The binder, a nanobody, covers a surface of a PAS domain-containing protein from Gammaproteobacteria made of a long loop, the helical stretch that follows it, and neighbouring strands that display tyrosine and histidine.

Target: MSNTTQKHFIVEQFPLPTWVSDEKGLILFCNTECTKYWRDTSPPLFQQWLDFVYPADLEEVKNKWLDAIRLRSRIEFKCRLLHKTHYYRWCKISIQLSKYHESSQENEWFISFLDIDQDIQ

Starting nanobody: QVQLVESGGGLVQPGGSLRLSCAASGFTLSLFGASWVRQAPGEGFEWVSSISVLGLTYDGDSAKGRFTTSRDDAKNTLYLQMSNLQPEDTGVYYCATPGVVSRGRAEISWGQGTQVTVSS

The two are predicted to dock like this:
Amino acid sequence: MSNTTQKHFIVEQFPLPTWVSDEKGLILFCNTECTKYWRDTSPPLFQQWLDFVYPADLEEVKNKWLDAIRLRSRIEFKCRLLHKTHYYRWCKISIQLSKYHESSQENEWFISFLDIDQDIQ
Amino acid sequence: QVQLVESGGGLVQPGGSLRLSCAASGFTLSLFGASWVRQAPGEGFEWVSSISVLGLTYDGDSAKGRFTTSRDDAKNTLYLQMSNLQPEDTGVYYCATPGVVSRGRAEISWGQGTQVTVSS
Repeated sequence: MSNTTQKHFIVEQFPLPTWVSDEKGLILFCNTECTKYWRDTSPPLFQQWLDFVYPADLEEVKNKWLDAIRLRSRIEFKCRLLHKTHYYRWCKISIQLSKYHESSQENEWFISFLDIDQDIQ
Repeated sequence: QVQLVESGGGLVQPGGSLRLSCAASGFTLSLFGASWVRQAPGEGFEWVSSISVLGLTYDGDSAKGRFTTSRDDAKNTLYLQMSNLQPEDTGVYYCATPGVVSRGRAEISWGQGTQVTVSS
């Protein structure tokens, strides 16, 4: 069993909905809070986290994602994400590079989100 | 009117090829991720392949190395190029995408499907 499997177990314990993504945005793991909040699709209809972004927000979010990847930095911003109720809702997104506990250099990204739509109304 | 129409299915022999099309109308397909899914007789849906809003493709295990998903933005159309087809690829193939509705709401839109049959 690799340490990568153990890292995804730790993300499962996070209290916020969290995707684990590669540098291309491919969803590698979705914790339990994420499935309670977003639509659980089986078969999966969405393979990249950017596919959940409201069309009008997409260009800005893509640019922020690319900047975070290039600078290997933590970023936070607001955008609308598709919710399991089929409405787009305002969320605060936090993106950060994952930390591996051993000498592995595999890069994964935590993408956590907090629904703030009620606060904006 | 938002609509997805699949076409290009048919009867082929094992090892053969088909190109499926999914024409979208009433919305701009490239603003959403899109997927091909299939359903064999008496079975549930199986994810085949997806294309993201960035144009990146992801393939399911059964599709890897044999199927290619692409999108033609000028024609507002999604494609699935299938090669080396085998009997287990038989089924109805659907395209799916989050459909666009007003007031910040979206629904998954599905086409009616196109039948692919692989038989000797």

Residues are numbered sequentially along each chain, not by an antibody scheme. Every structure and outcome here is predicted, and no binding has been measured. Each mutant is compared with its parent, the best design up to that point.

We begin in CDR2 with V53D. The valine rests against target L50 and L58, and its backbone hydrogen-bonds to target D51. Computed binding goes down. The mutant has no reliable placement, but a carboxylate is probably unwelcome between leucines and beside another acid.

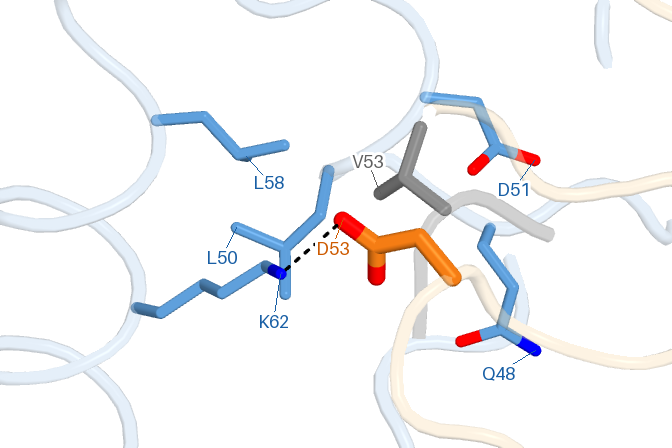
V53D near target L50, D51 and L58, with the old side chain gray, the new one orange and target residues blue. The close-ups each come from a single predicted structure, whose polar contacts are dashed; only those that persist from model to model count as bonds in the text.

Next door, S52R replaces a serine that lies against target Q48 and hydrogen-bonds to it. Computed binding drops, and the docking becomes uncertain. Arginine may be too long for the space.

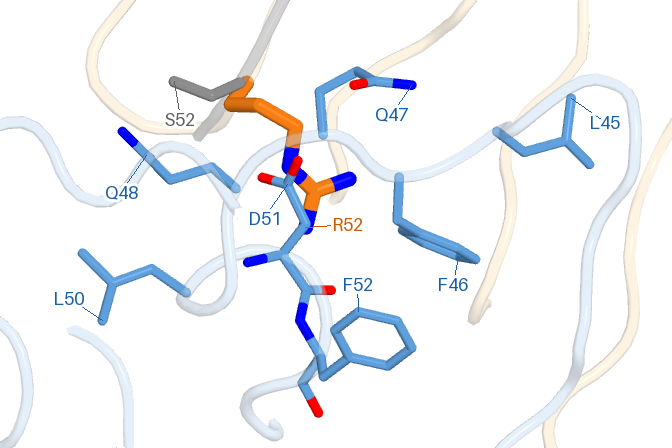
S52R, laid onto the parent's pose, near target Q47, Q48 and D51.

S52T/G104V/R105I changes that serine along with two CDR3 residues: G104, whose backbone pairs with target Y88, and R105, which leans on target H86 and Y87. Down goes computed binding, with no dependable pose to inspect. The three mutations cannot be judged separately.

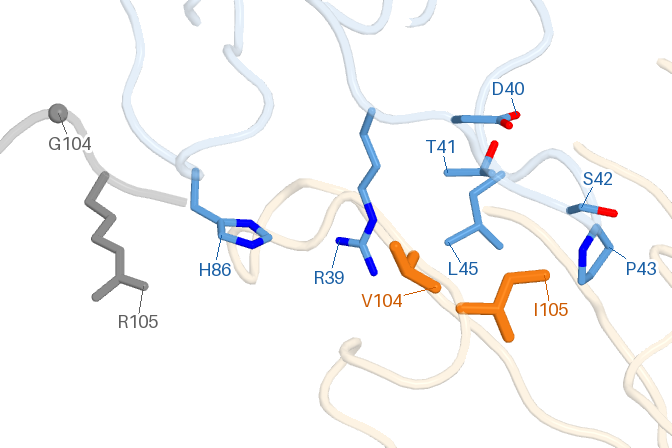
R105I and G104V, laid onto the parent's pose, with target residues including P43, L45 and H86.

S52I puts a branched hydrocarbon in place of the hydroxyl that meets target Q48. This lowers computed binding and leaves the complex ill-defined. Since both arginine and isoleucine fare poorly, the position seems to favor something small.

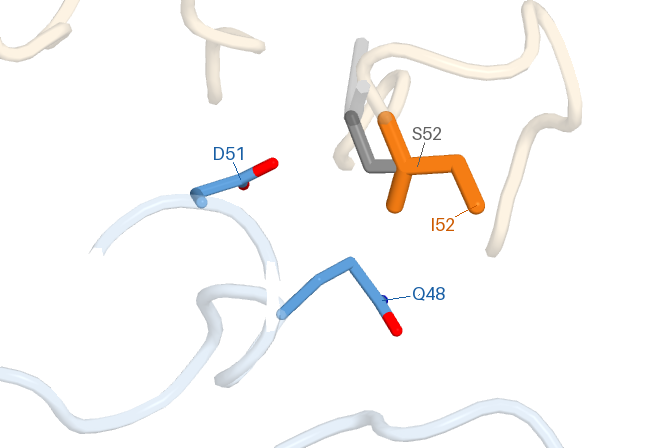
S52I beside target Q48 and D51.

G104L adds a side chain where glycine offers only its backbone hydrogen bond to target Y88. Computed binding goes up, and this mutant becomes the parent. The bond survives and the leucine reaches target Y54, so the gain likely comes from covering an aromatic surface while keeping the backbone pairing.

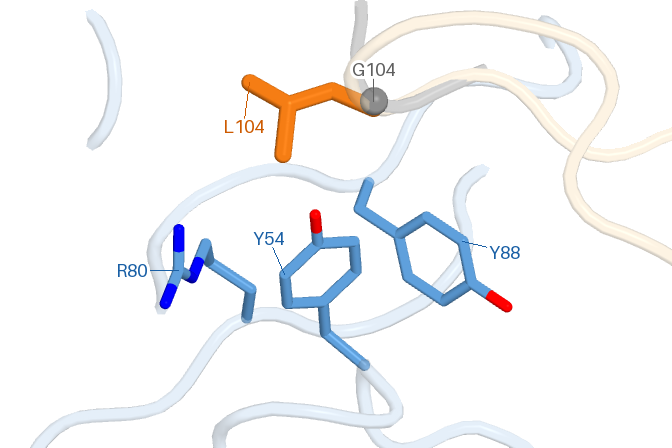
G104L with target Y54, R80 and Y88.

Further along CDR3, E107S shortens a glutamate that only grazes target H86. Computed binding falls. The serine makes no lasting contact, and far away binder V53 loses its hydrogen bond to target D51 while binder Y58 leaves target Q47. The glutamate may help position the binder, though its own contact explains little.

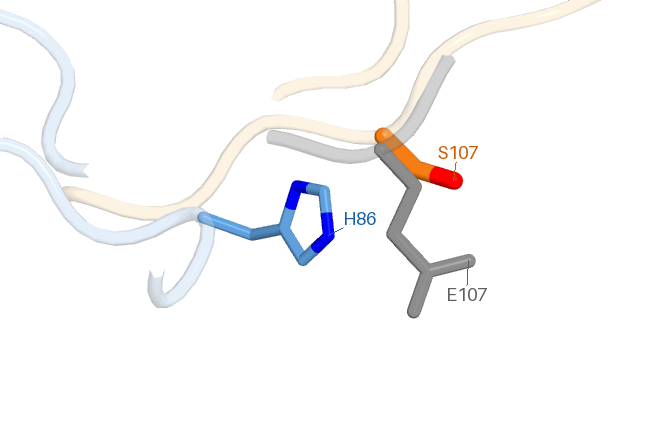
E107S next to target H86.

V53Y/L104Y/R105I alters the valine on target L50 and L58, the leucine on target Y54, and the arginine on target H86 and Y87. There is a steep fall in computed binding, and no trustworthy pose. Crowding by either tyrosine is plausible, but so is a cost from removing the arginine.

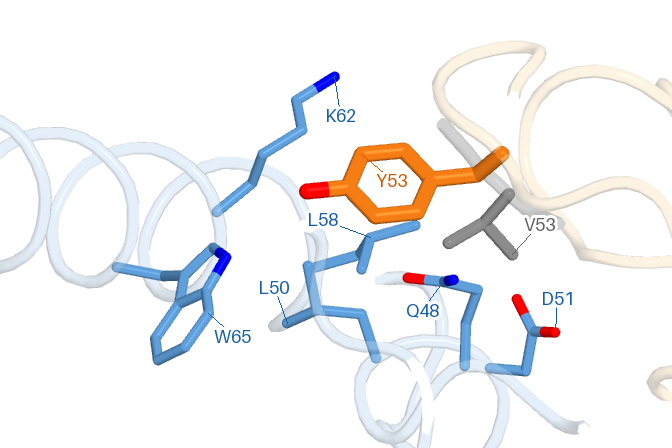
V53Y among target L50, D51, L58 and K62.

R103G removes a CDR3 side chain with no stable partner on the target. Computed binding holds about level, so the parent stays. The glycine backbone hydrogen-bonds to target Y54 and binder L104 gains target Y88, but binder Y58 loses target Q47. These shifts may simply cancel.

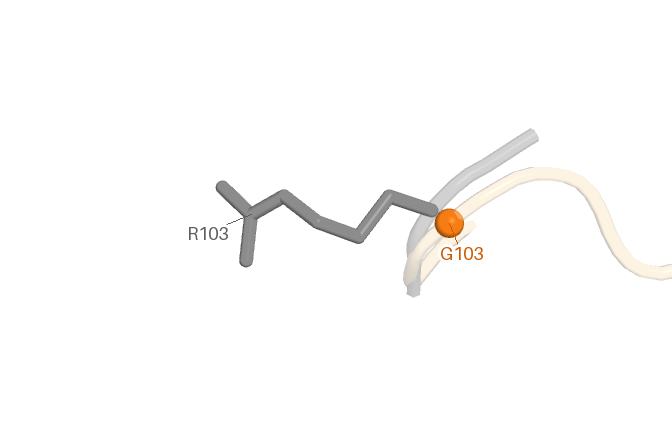
R103G, with no target residue close enough to draw.

P98I replaces a CDR3 proline that sits on target F46. Computed binding rises, and the mutation is carried forward. Isoleucine keeps F46 and extends to target L82, while binder A106 gains a backbone hydrogen bond to target H86. Fuller hydrophobic packing apparently outweighs the contacts that binder V37, F45 and A96 lose with target P43 and L45.

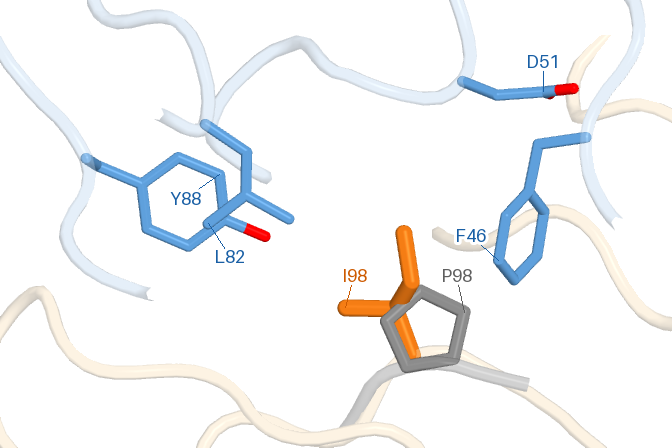
P98I with target F46, D51, L82 and Y88.

In CDR1, S35L swaps out a serine that hydrogen-bonds to the backbone of target L45. Computed binding goes down sharply. The leucine touches L45 but cannot make that bond, and binder I108 loses target F46, although binder W47 picks up target P44. Grease seems a poor substitute where the target presents a polar backbone group.

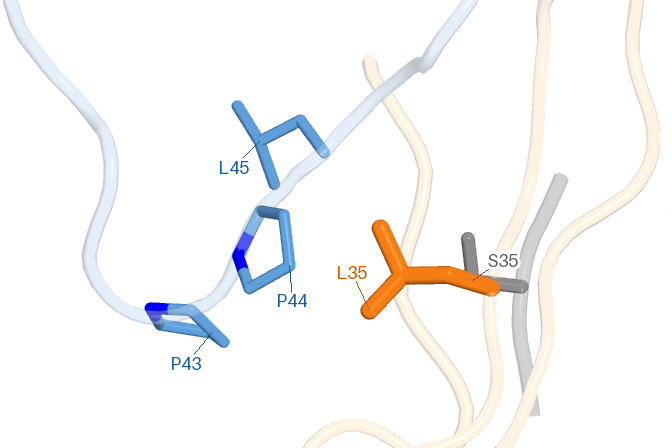
S35L against target P43, P44 and L45.

G33Y/L54F/Y58R spans CDR1 and CDR2. The glycine skims target F46 and D51, the leucine lies on target L50 and K62, and the tyrosine covers target L26, Q47 and Q48, hydrogen-bonding to Q48. The loss in computed binding is large, and the binder finds no settled position. Added bulk or the missing tyrosine ring could be responsible.

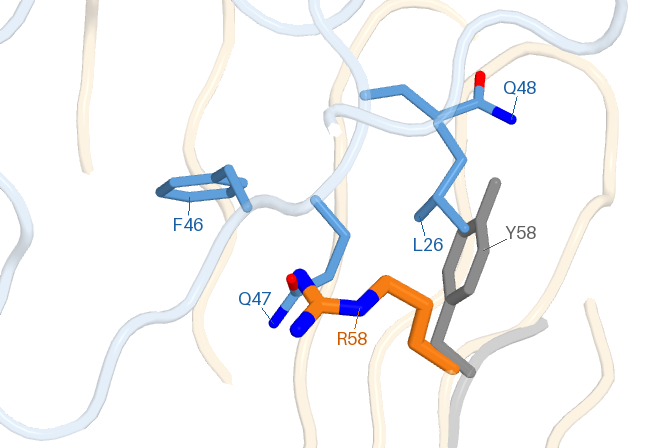
Y58R, laid onto the parent's pose, near target L26, F46, Q47 and Q48.

L56D changes a CDR2 leucine that touches target K24. Up goes computed binding, giving a new parent. The aspartate stays against K24, and binder F45 regains target P43. An acid beside a lysine suggests favorable electrostatics, though no salt bridge is seen.

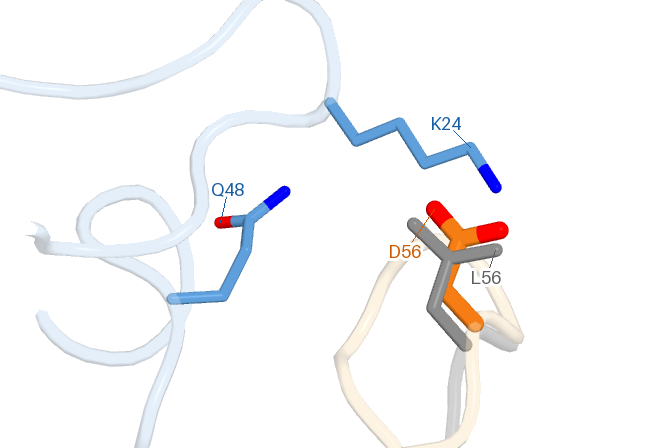
L56D near target K24 and Q48.

S102R lengthens a CDR3 residue that has no persistent target contact. Computed binding is essentially unchanged, and the parent is retained. The arginine finds no partner either, and contacts gained elsewhere, such as binder V101 with target Y54, come with losses, such as binder V100 with target P55.

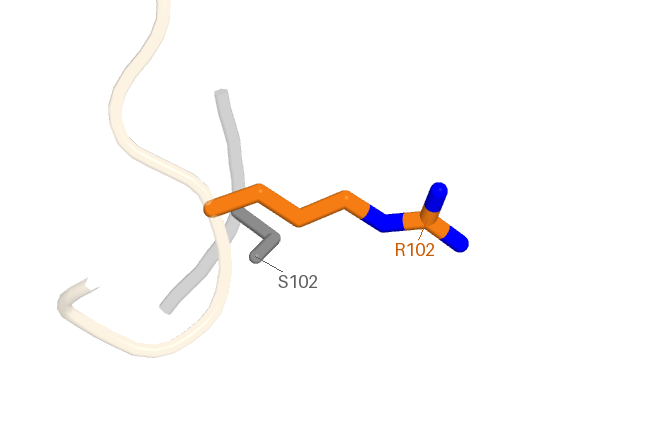
S102R, with no target residue within drawing range.

S52R/T97S/L104Y alters the serine against target Q48, a CDR3 threonine that brushes target F46, and the leucine on target Y54. Computed binding plunges and the pose is unresolved. S52R was harmful alone and is a reasonable suspect, but the other two are not cleared.

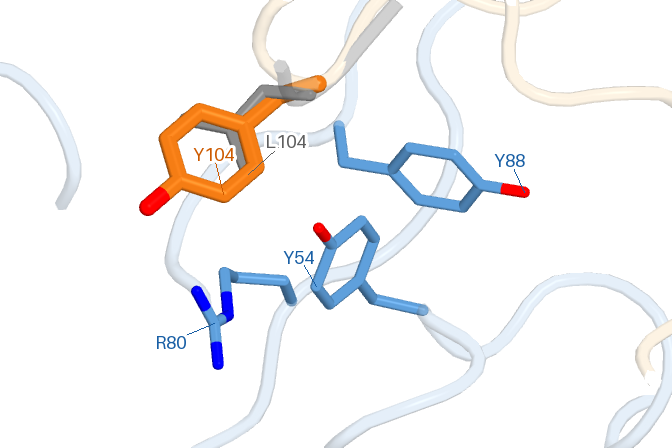
L104Y with target Y54, R80 and Y88.

G99I/V100A/S102R reworks the middle of CDR3, where the valine touches target P55 and Y88 and the glycine and serine hold no regular contact. Computed binding goes up, and all three mutations are kept. A100 retains both partners and adds target Y54, I99 just reaches target Y88, and R102 remains free. Elsewhere, binder I98 gains target W38 and binder V37 and A96 return to target P43 and L45, while binder S50 loses a hydrogen bond to L45 and binder I108 leaves target F46. S102R did little alone, so the other two probably reseat the loop, in shares we cannot assign.

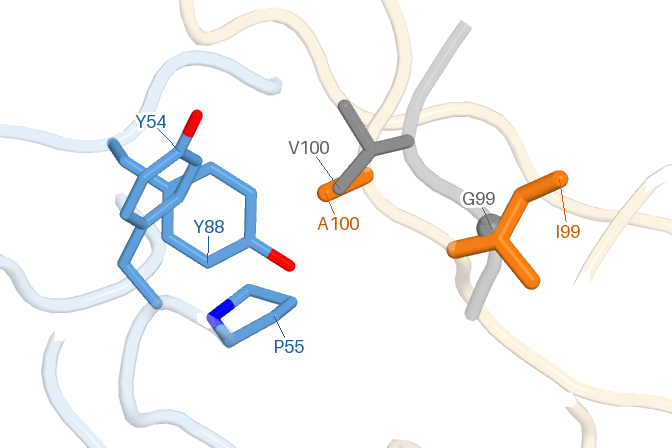
V100A and G99I with target Y54, P55 and Y88.

I98V trims one carbon from the isoleucine lodged among target W38, F46 and L82. That costs a great deal of computed binding, and the parent stands. Valine keeps only F46, and contacts shift elsewhere too, with binder A106 moving onto L82. As with proline, the side chain appears too short to span the hydrophobic patch.

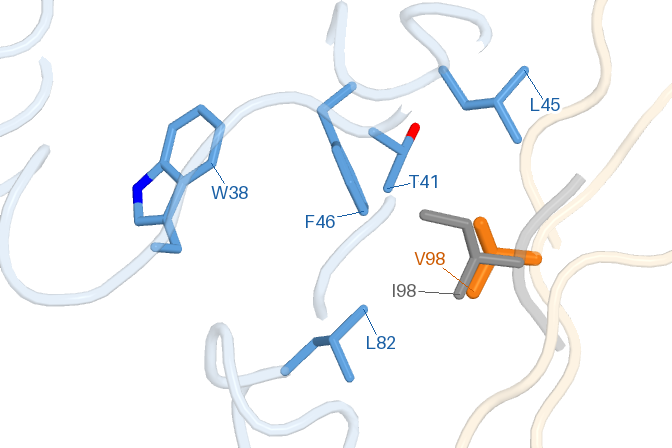
I98V with target W38, F46 and L82.

The best design is therefore the start plus L56D/P98I/G99I/V100A/S102R/G104L, with computed binding far higher and a confidently predicted interface.

Final nanobody: QVQLVESGGGLVQPGGSLRLSCAASGFTLSLFGASWVRQAPGEGFEWVSSISVLGDTYDGDSAKGRFTTSRDDAKNTLYLQMSNLQPEDTGVYYCATIIAVRRLRAEISWGQGTQVTVSS

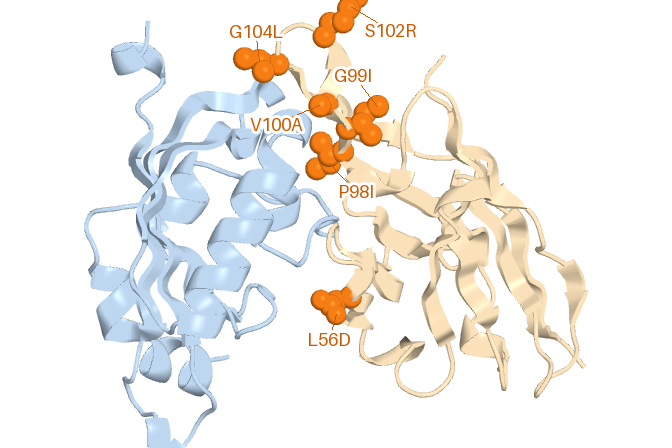
The final complex, target pale blue and binder pale orange, with side chains that differ from the start as orange spheres.

For this target, the predictions favor a CDR3 that lays aliphatic side chains on aromatic ones: isoleucine at binder 98 to reach target W38, F46 and L82, and leucine at 104 over target Y54. Alanine at 100 fits against target Y54, P55 and Y88, though it was tested only in combination. The backbones of binder 104 and 106 should stay paired with target Y88 and H86, and E107 is worth keeping, whereas 102 and 103 look tolerant.

Outside CDR3, they favor serine at binder 35 for the backbone of target L45, serine at 52 beside target Q48, and valine at 53 against target L50 and L58. Aspartate is preferred to leucine at 56, although its contact with target K24 does not persist in the final model. Binder L54 and Y58 remain part of the interface but were never varied alone. What the predictions disfavor is bulk at either serine, an acid at 53, and a shorter side chain at 98.